# Nanobody variants against a pyridoxamine 5'-phosphate oxidase domain protein

The target is a pyridoxamine 5'-phosphate oxidase putative domain-containing protein from Actinomycetota.

Target sequence: MSVKIVPDALSEHLLGREFVYLVTHNGERSHVVALRPTINAATLRFEQTGRTPLANVVSNQLVTLTWAPCDEKYAHEHARYSVVADGVAVVDGEAIIVTVTNAVLHRPA

Starting nanobody, numbered sequentially along the chain: QLQLVESGGGLVQAGGSMRLSCAASRNIGGFILGWHRQAPGKQRELVAKILRKYTIYADSVKGRFTISRDNTKNTVYLQMNSLKVEDTAVYYCAALNFKTFKLYWGQGTQVTVSS

Predicted starting complex, target first:
């Protein structure tokens, strides 16, 4: 079951979620790395991602972000849902900036 | 601080075109720039944003509106073509510093599309 998130409200659903998996692609292979970004509304900044995400973003700006479910003690309505987002990325020096274009709360079947 | 001043709004007939401008008080190179709008009784909604050269548009305006920027003039533009009555709104320029995440808004400019 999926619940749509307005991208500008993304951060409201992230309390208690410790990190995000950033998924980048080079046309042959996906790369996944766990990172802790800074976030404002629909925009995320990742300061140090390593070489592979940087190279992948240069070749393919489309990225996926996913956050695992968090502990119900954080008392937000959808703690047991994952958050999955689509985004567009650019490189800024050694940082990656992602603008979210679509996001959902997703409950495993 | 960053000040944003919108201009170019006004009255236009449906099917017409209009160009909005947003002048920034300083260099805009480190910002994500965008246009939002708010029609009476509605929530403010994203119209378009530009991250460096990458552009994002609301579905309702794709193919009709074009966002662009001129860093030498510290200005961002919204070219609006094939205007519809439902495009009537106050249009706001927005700038987000992508290092500090500080968000700045203009005061808005009215666009009215008459049938």
């Amino acid at each position: 079951m999926s619940v749509k998130i307005v991208p500008d409200a993304l951060s409201e659903h992230l309390l208690g979620r410790e990190f995000v998996y950033l998924v980048t692609h080079n046309g042959e292979r996906s790369h996944v790395v766990a990172l802790r970004p800074t976030i404002n509304a629909a925009t995320l900044r990742f300061e140090q991602t390593g070489r592979t995400p940087l190279a992948n973003v240069v070749s393919n700006q489309l990225v996926t972000l996913t956050w695992a479910p968090c502990d119900e003690k954080y008392a937000h309505e959808h703690a047991r849902y994952s958050v999955v987002a689509d985004g567009v990325a650019v490189v800024d020096g050694e940082a990656i900036i992602v603008t979210v274009t679509n996001a959902v709360l997703h409950r495993p079947a | 601080q960053l000040q944003l001043v919108e201009s170019g709004g006004g009255l236009v007939q449906a099917g017409g075109s209009m160009r909005l401008s947003c002048a920034a008080s300083r260099n805009i190179g480190g910002f994500i720039l965008g246009w939002h709008r708010q029609a009476p009784g509605k929530q403010r909604e994203l119209v378009a944003k530009i991250l460096r050269k990458y552009t994002i548009y609301a579905d309702s305006v794709k193919g009709r509106f074009t966002i662009s920027r001129d860093n030498t003039k510290n200005t961002v533009y919204l070219q609006m073509n094939s205007l519809k009555v439902e495009d009537t709104a106050v249009y706001y320029c927005a700038a987000l510093n992508f290092k500090t995440f500080k968000l700045y808004w203009g005061q808005g400019t009215q666009v009215t599309v008459s049938s």

All structures and binding outcomes here are computed rather than measured.

## Variant 1: L51->F/R52->G/L96->G

Consider L51->F/R52->G/L96->G. Relative to the starting sequence, predicted affinity is lowered. Originally, binder L51 in CDR2 rests on target V90, and binder L96 in CDR3 on target T43. Binder R52 hydrogen-bonds to the target's V91 backbone and forms a salt bridge with its D92. The variant cannot be placed reliably. Glycines would give up side-chain contacts and phenylalanine may crowd the site, but their effects are not separated.

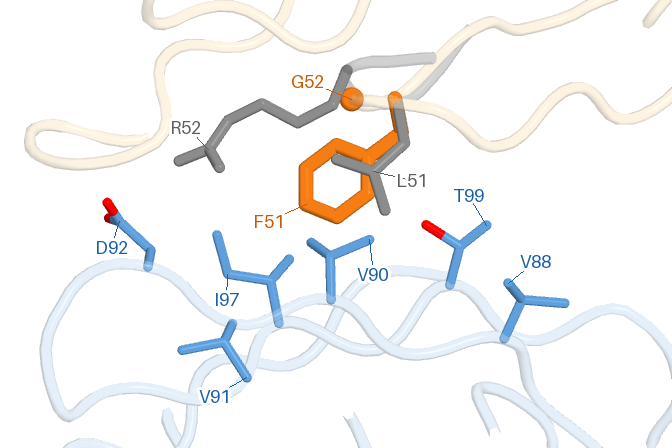
L51->F and R52->G overlaid on the parent pose near target V90, V91 and D92, with old side chains gray, new ones orange and target residues blue. Each close-up shows one of several predicted models, with close polar atoms joined by dashes; the text follows the consensus of the predictions, so the two can differ.

## Variant 2: L96->I/F98->S/F101->L

The predicted effect of L96->I/F98->S/F101->L is weaker binding. In the parent sequence's CDR3, F98 lies against target D92 and I97, while F101 covers target T38 to N40 and T43 to R45. No dependable binding mode emerges. Serine would lose the ring's packing, although any of the three mutations could contribute.

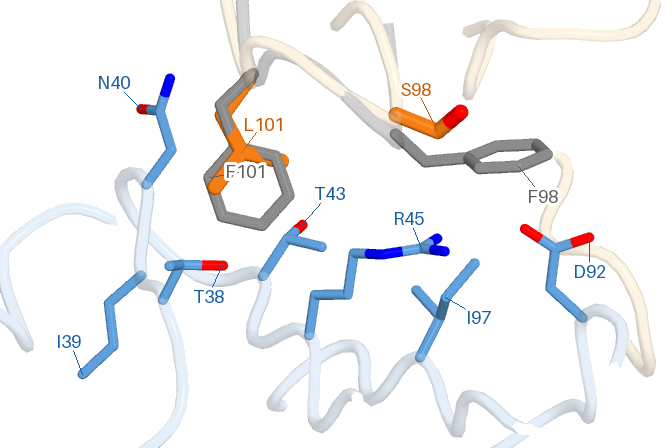
F101->L and F98->S overlaid on the parent pose near target T38, N40, R45 and I97.

## Variant 3: F101->L

Set against the parent sequence, F101->L is predicted to be a much stronger binder. Leucine keeps the backbone hydrogen bond to target N40 and still nestles among target T38, I39, T43, L44 and R45. Packing against N40 goes, and binder L51 now also reaches target V88. The smaller hydrophobic side chain plausibly fits these strands more comfortably. This becomes the parent sequence.

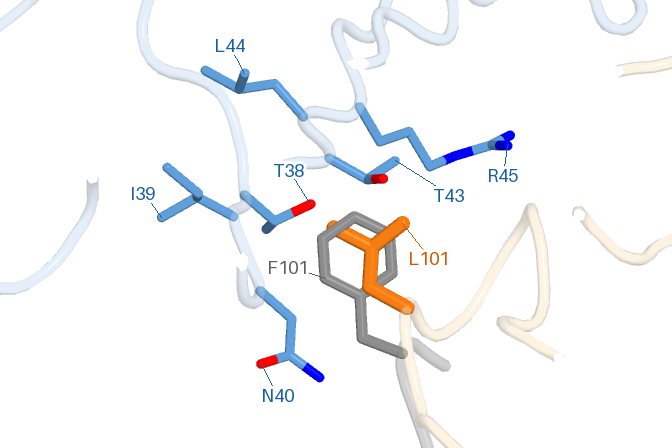
F101->L among target T38, I39, N40, T43, L44 and R45.

## Variant 4: L51->V/N97->D/L101->F

Modeling suggests that with L51->V/N97->D/L101->F the binder loses much of its affinity. The mutations shorten the side chain on target V88 and V90, add charge at a CDR3 position without stable contacts, and restore phenylalanine at 101. The new geometry is uncertain, but undoing the previous gain could be enough to explain the loss.

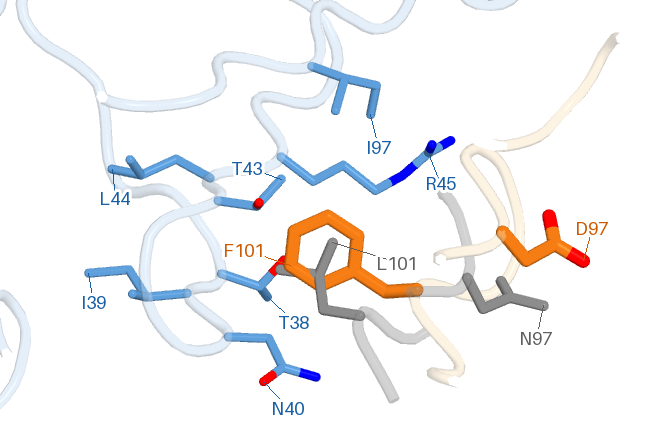
L101->F and N97->D with target T38, N40, R45 and I97.

## Variant 5: R52->Y/Y54->M/L101->D

After R52->Y/Y54->M/L101->D, predicted binding deteriorates sharply. With no trustworthy pose, the parent's contacts are the only guide. Tyrosine cannot reproduce the salt bridge to target D92, methionine removes the CDR2 ring lying on target V88, and aspartate brings charge into the largely nonpolar contacts of binder L101. Each could be costly.

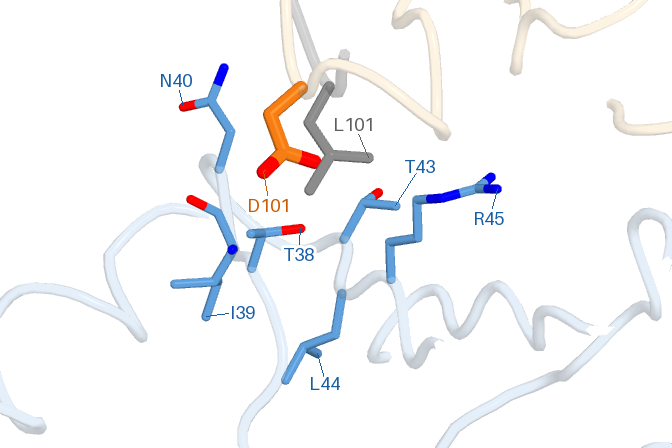
L101->D overlaid on the parent pose near target T38, I39, L44 and R45.

## Variant 6: L51->V

Consider L51->V alone. Relative to the parent sequence, computed affinity is greatly lowered. Binder L51 spans target V88 and V90, two hydrophobic strand residues. Valine is shorter and may fail to bridge them in this background, though the model offers no reliable complex to check.

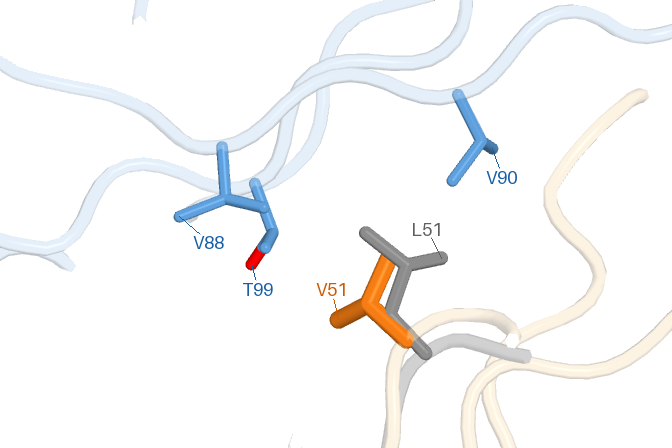
L51->V overlaid on the parent pose near target V88, V90 and T99.

## Variant 7: L101->E

The expected effect of L101->E is far weaker binding. Leucine sits against target I39, L44 and their neighbors, whereas the glutamate variant finds no convincing placement. Target R45 might look like a charge partner, but stripping water from a carboxylate here probably costs more than that pairing could repay.

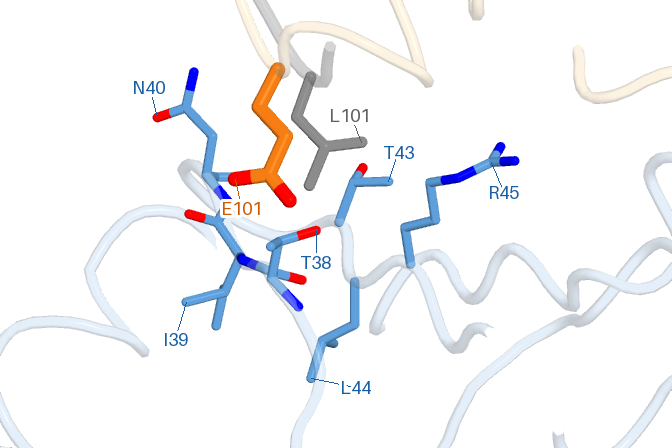
L101->E overlaid on the parent pose near target I39, T43, L44 and R45.

## Variant 8: Y54->G/F98->I/L101->P

Set against the parent sequence, Y54->G/F98->I/L101->P is modeled as a much weaker binder. Its pose is unresolved. The mutations remove the aromatic rings that meet target V88 and I97, and proline, lacking an amide hydrogen, could disrupt the backbone bond to target N40. The loss cannot be assigned to just one.

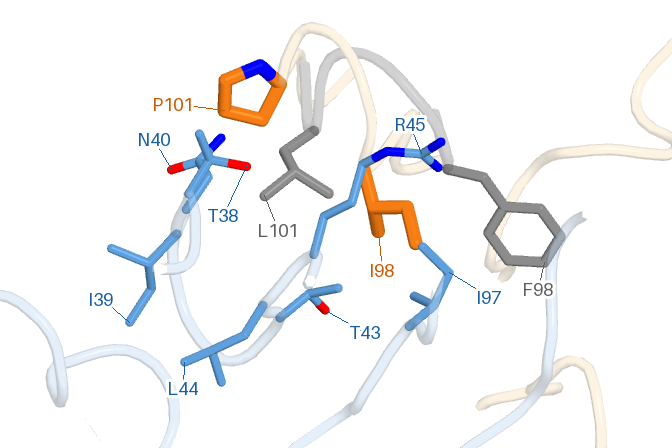
L101->P and F98->I overlaid on the parent pose near target N40, R45 and I97.

## Variant 9: N97->D

Modeling suggests that with N97->D the binder retains its affinity. Neither side chain at this CDR3 position holds a lasting target contact, which probably explains why the charge is tolerated. The mutation is not carried forward.

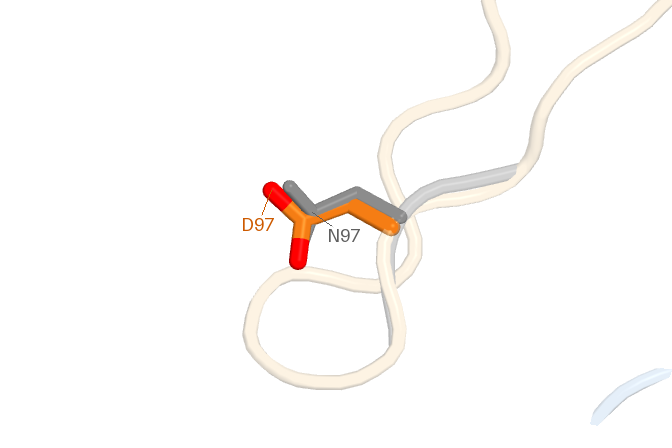
N97->D, with no target residue close enough to draw.

## Variant 10: G29->E

After G29->E, predicted binding improves. This CDR1 position has no persistent contact with the target as either glycine or glutamate, so the contacts do not explain the gain. The parent sequence now carries G29->E/F101->L.

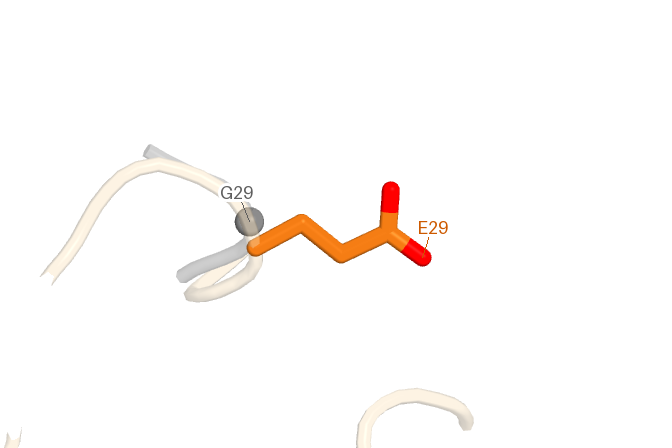
G29->E, with no target residue near enough to show.

## Variant 11: L51->V

Consider L51->V again, now alongside binder E29. Relative to the parent sequence, predicted affinity is lowered. Valine keeps target V90 but trades V88 for T99, and binder K49 in CDR2 loses its hydrogen bond to target T99. The new packing apparently does not cover those losses here. The penalty is milder than before, suggesting that the surrounding sequence matters.

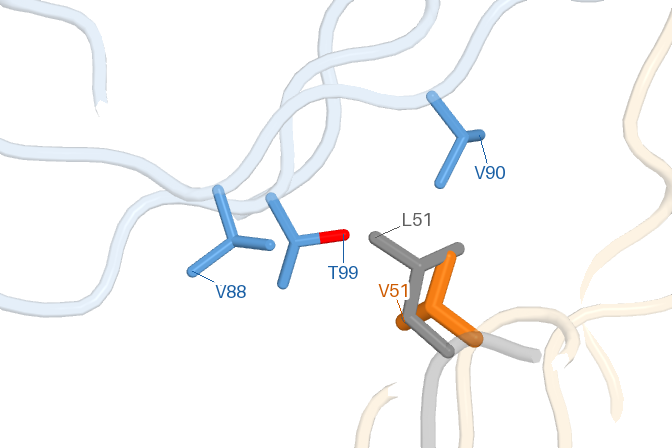
L51->V beside target V88, V90 and T99.

## Variant 12: F98->H

The predicted effect of F98->H is much weaker binding. Binder F98 presses its ring against target I97 and makes a backbone hydrogen bond to target R45. The histidine variant yields no reliable complex. Its ring is smaller and more polar, so this site seems to need hydrophobic surface more than aromaticity alone.

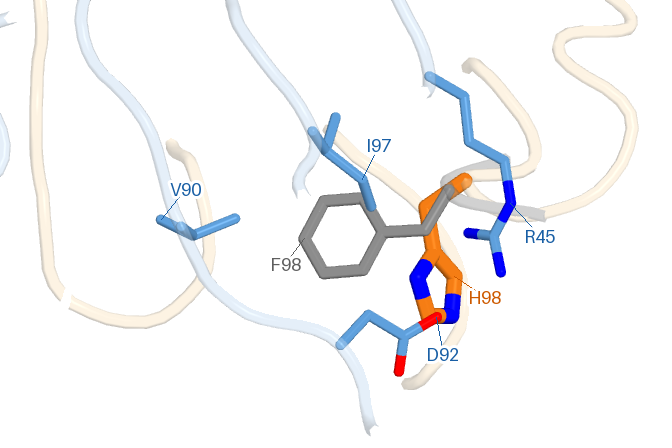
F98->H with target R45, V90, D92 and I97.

## Variant 13: L103->E

Set against the parent sequence, L103->E is predicted to be a roughly equivalent binder. Leucine at this CDR3 position only grazes target N40, and glutamate brushes target N40 and A41, probably staying mostly in water. Binder K49 loses its hydrogen bond to target T99 with no evident net cost. The parent sequence is unchanged.

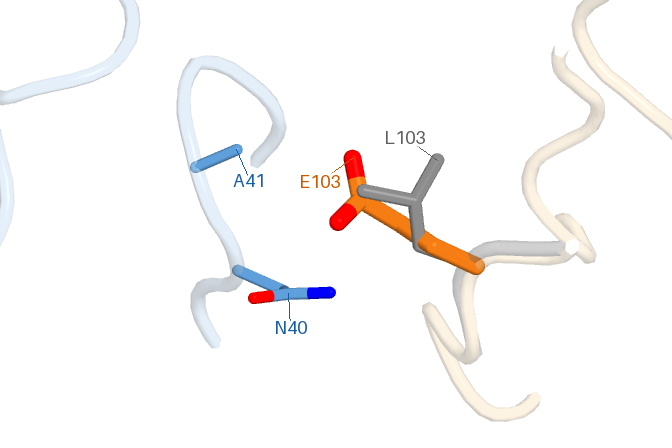
L103->E beside target N40 and A41.

## Variant 14: L51->M

Modeling suggests that with L51->M the binder loses a great deal of affinity. Leucine's fit on target V88 and V90 gives way to an uncertain pose. Methionine is also hydrophobic, but longer, unbranched and more flexible, so shape appears to matter on this patch.

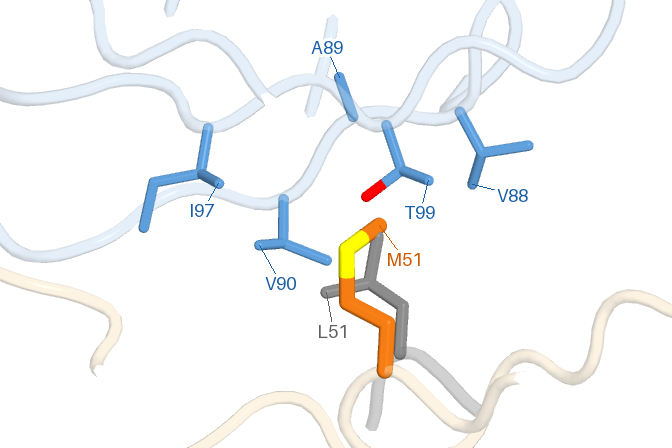
L51->M near target V88, V90, I97 and T99.

## Variant 15: K49->D/K99->R/L103->A

After K49->D/K99->R/L103->A, computed binding deteriorates steeply. In the parent sequence, K49 hydrogen-bonds to target T99, while K99 in CDR3 pairs with target D92 and lies against the like-charged target R45. Aspartate might repel nearby target D8, arginine might crowd R45, and alanine trims a marginal contact with target N40. Without a dependable pose, these remain possibilities.

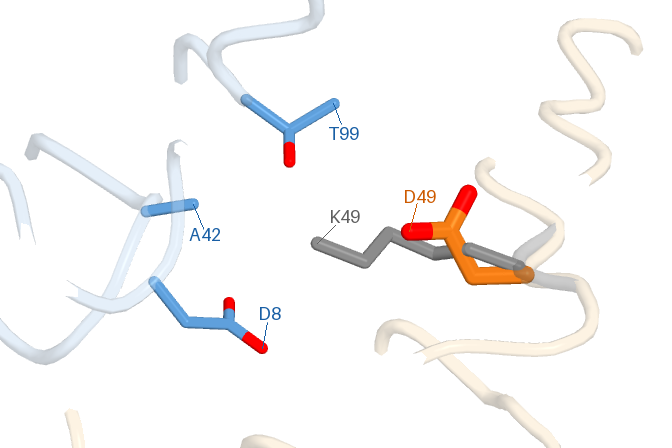
K49->D overlaid on the parent pose near target D8, A42 and T99.

## Variant 16: I32->V/L96->E/L103->N

Consider I32->V/L96->E/L103->N. Relative to the parent sequence, predicted affinity is greatly lowered. In CDR1, valine gives up isoleucine's packing on target T43 and just skims target T99. Binder E96 stays on T43 and adds hydrogen bonds to target N40 and T43, while binder N103 remains peripheral. Binder F98 and L101 gain packing, but K49 loses its hydrogen bond. Partly burying glutamate may outweigh the added contacts, although that mutation is not tested alone.

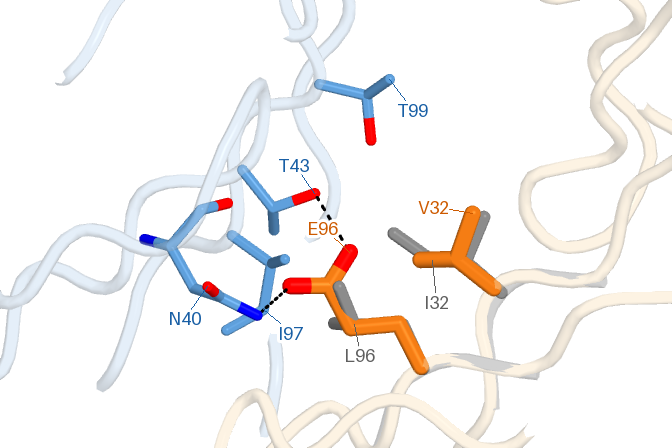
L96->E and I32->V with target N40, T43, I97 and T99.

## Variant 17: I32->V/L51->V/L103->E

The predicted effect of I32->V/L51->V/L103->E is much stronger binding. Binder V32 eases off target T43, binder V51 exchanges target V88 for T99 while keeping V90, and binder E103 lightly meets target N40 and A41. Elsewhere, binder K49 swaps its bond to target T99 for a salt bridge with target D8, binder F98 gains target V90, and binder L101 releases target T43 and L44.

Alone, L51->V is unfavorable and L103->E neutral, so the gain seems to depend on I32->V or on the combination. Two shorter side chains may let the binder settle differently against the strands. All three mutations enter the parent sequence.

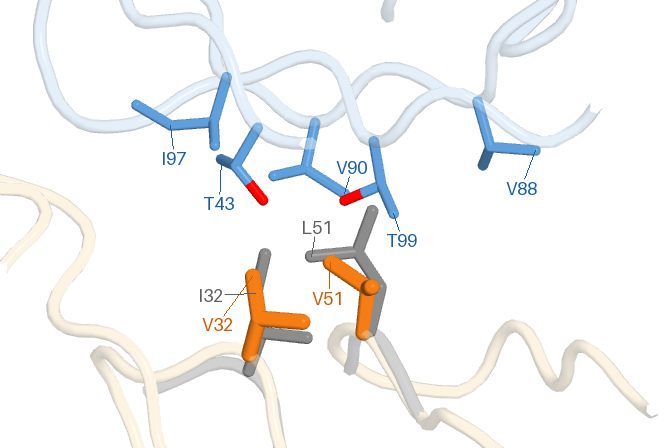
L51->V and I32->V with target T43, V88, V90 and T99.

## Variant 18: L96->F

Set against the parent sequence, L96->F is expected to be a far weaker binder. Leucine rests against target T43, and with phenylalanine the model cannot settle on a pose. The rigid ring is plausibly too bulky for that space.

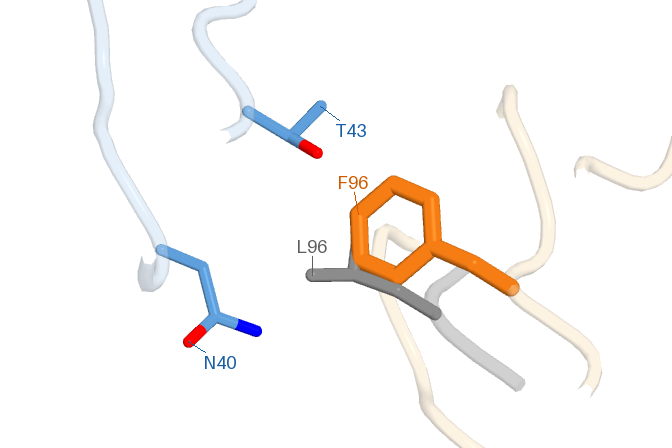
L96->F beside target N40 and T43.

## Variant 19: Y54->W

Modeling suggests that with Y54->W the binder suffers a large loss of affinity. Tyrosine lies across target L62 and V88. Tryptophan keeps V88 but meets the polar target Q61 instead of L62, probably a poorer partner for a large hydrophobic ring. The parent sequence keeps Y54.

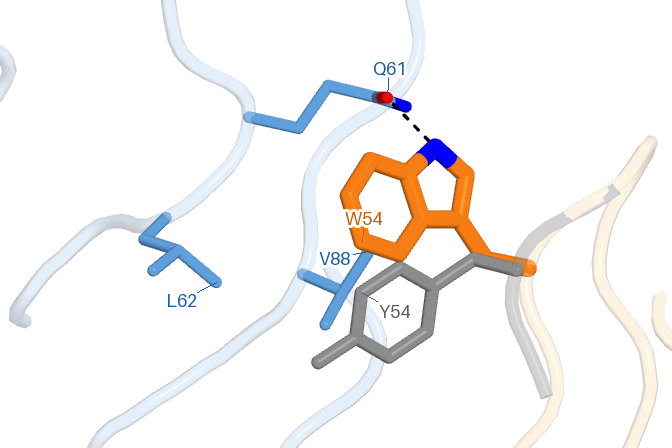
Y54->W with target Q61, L62 and V88.

## The resulting design and the target's preferences

Variant 17 ranks best overall, carrying G29->E/I32->V/L51->V/F101->L/L103->E. Its interface is modeled with confidence, and its predicted binding is far better than that of the start.

Final sequence: QLQLVESGGGLVQAGGSMRLSCAASRNIEGFVLGWHRQAPGKQRELVAKIVRKYTIYADSVKGRFTISRDNTKNTVYLQMNSLKVEDTAVYYCAALNFKTLKEYWGQGTQVTVSS

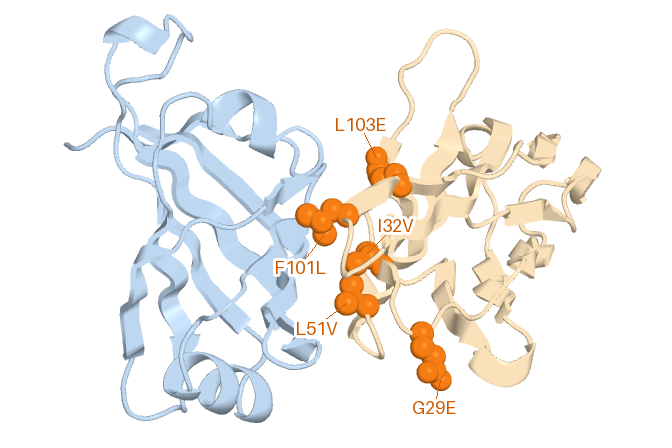
The whole final complex, with the target pale blue, the binder pale orange and side chains that differ from the start as orange spheres.

The predictions favor closely sized hydrophobic side chains from CDR2 and CDR3 against the target's strands. In CDR3, that means L96 on target T43, F98 on target V90 and I97, and L101 on target T38, I39 and R45, with backbone hydrogen bonds to target R45 and N40. In CDR2, it means Y54 on target L62 and V88, with the unvaried I56 on target T99 and T101. Binder position 51 favors leucine in the earlier backgrounds, and valine comes out ahead only together with V32 and E103.

Around this core, the favored design pairs binder K49 with target D8, binder K99 with target D92, and binder R52 with the target V91 backbone. Acidic residues are accepted at binder positions 29, 97 and 103, which have little or no contact. The predictions argue against charge or phenylalanine at binder position 101, histidine at 98, methionine at 51, and greater bulk at 54 or 96.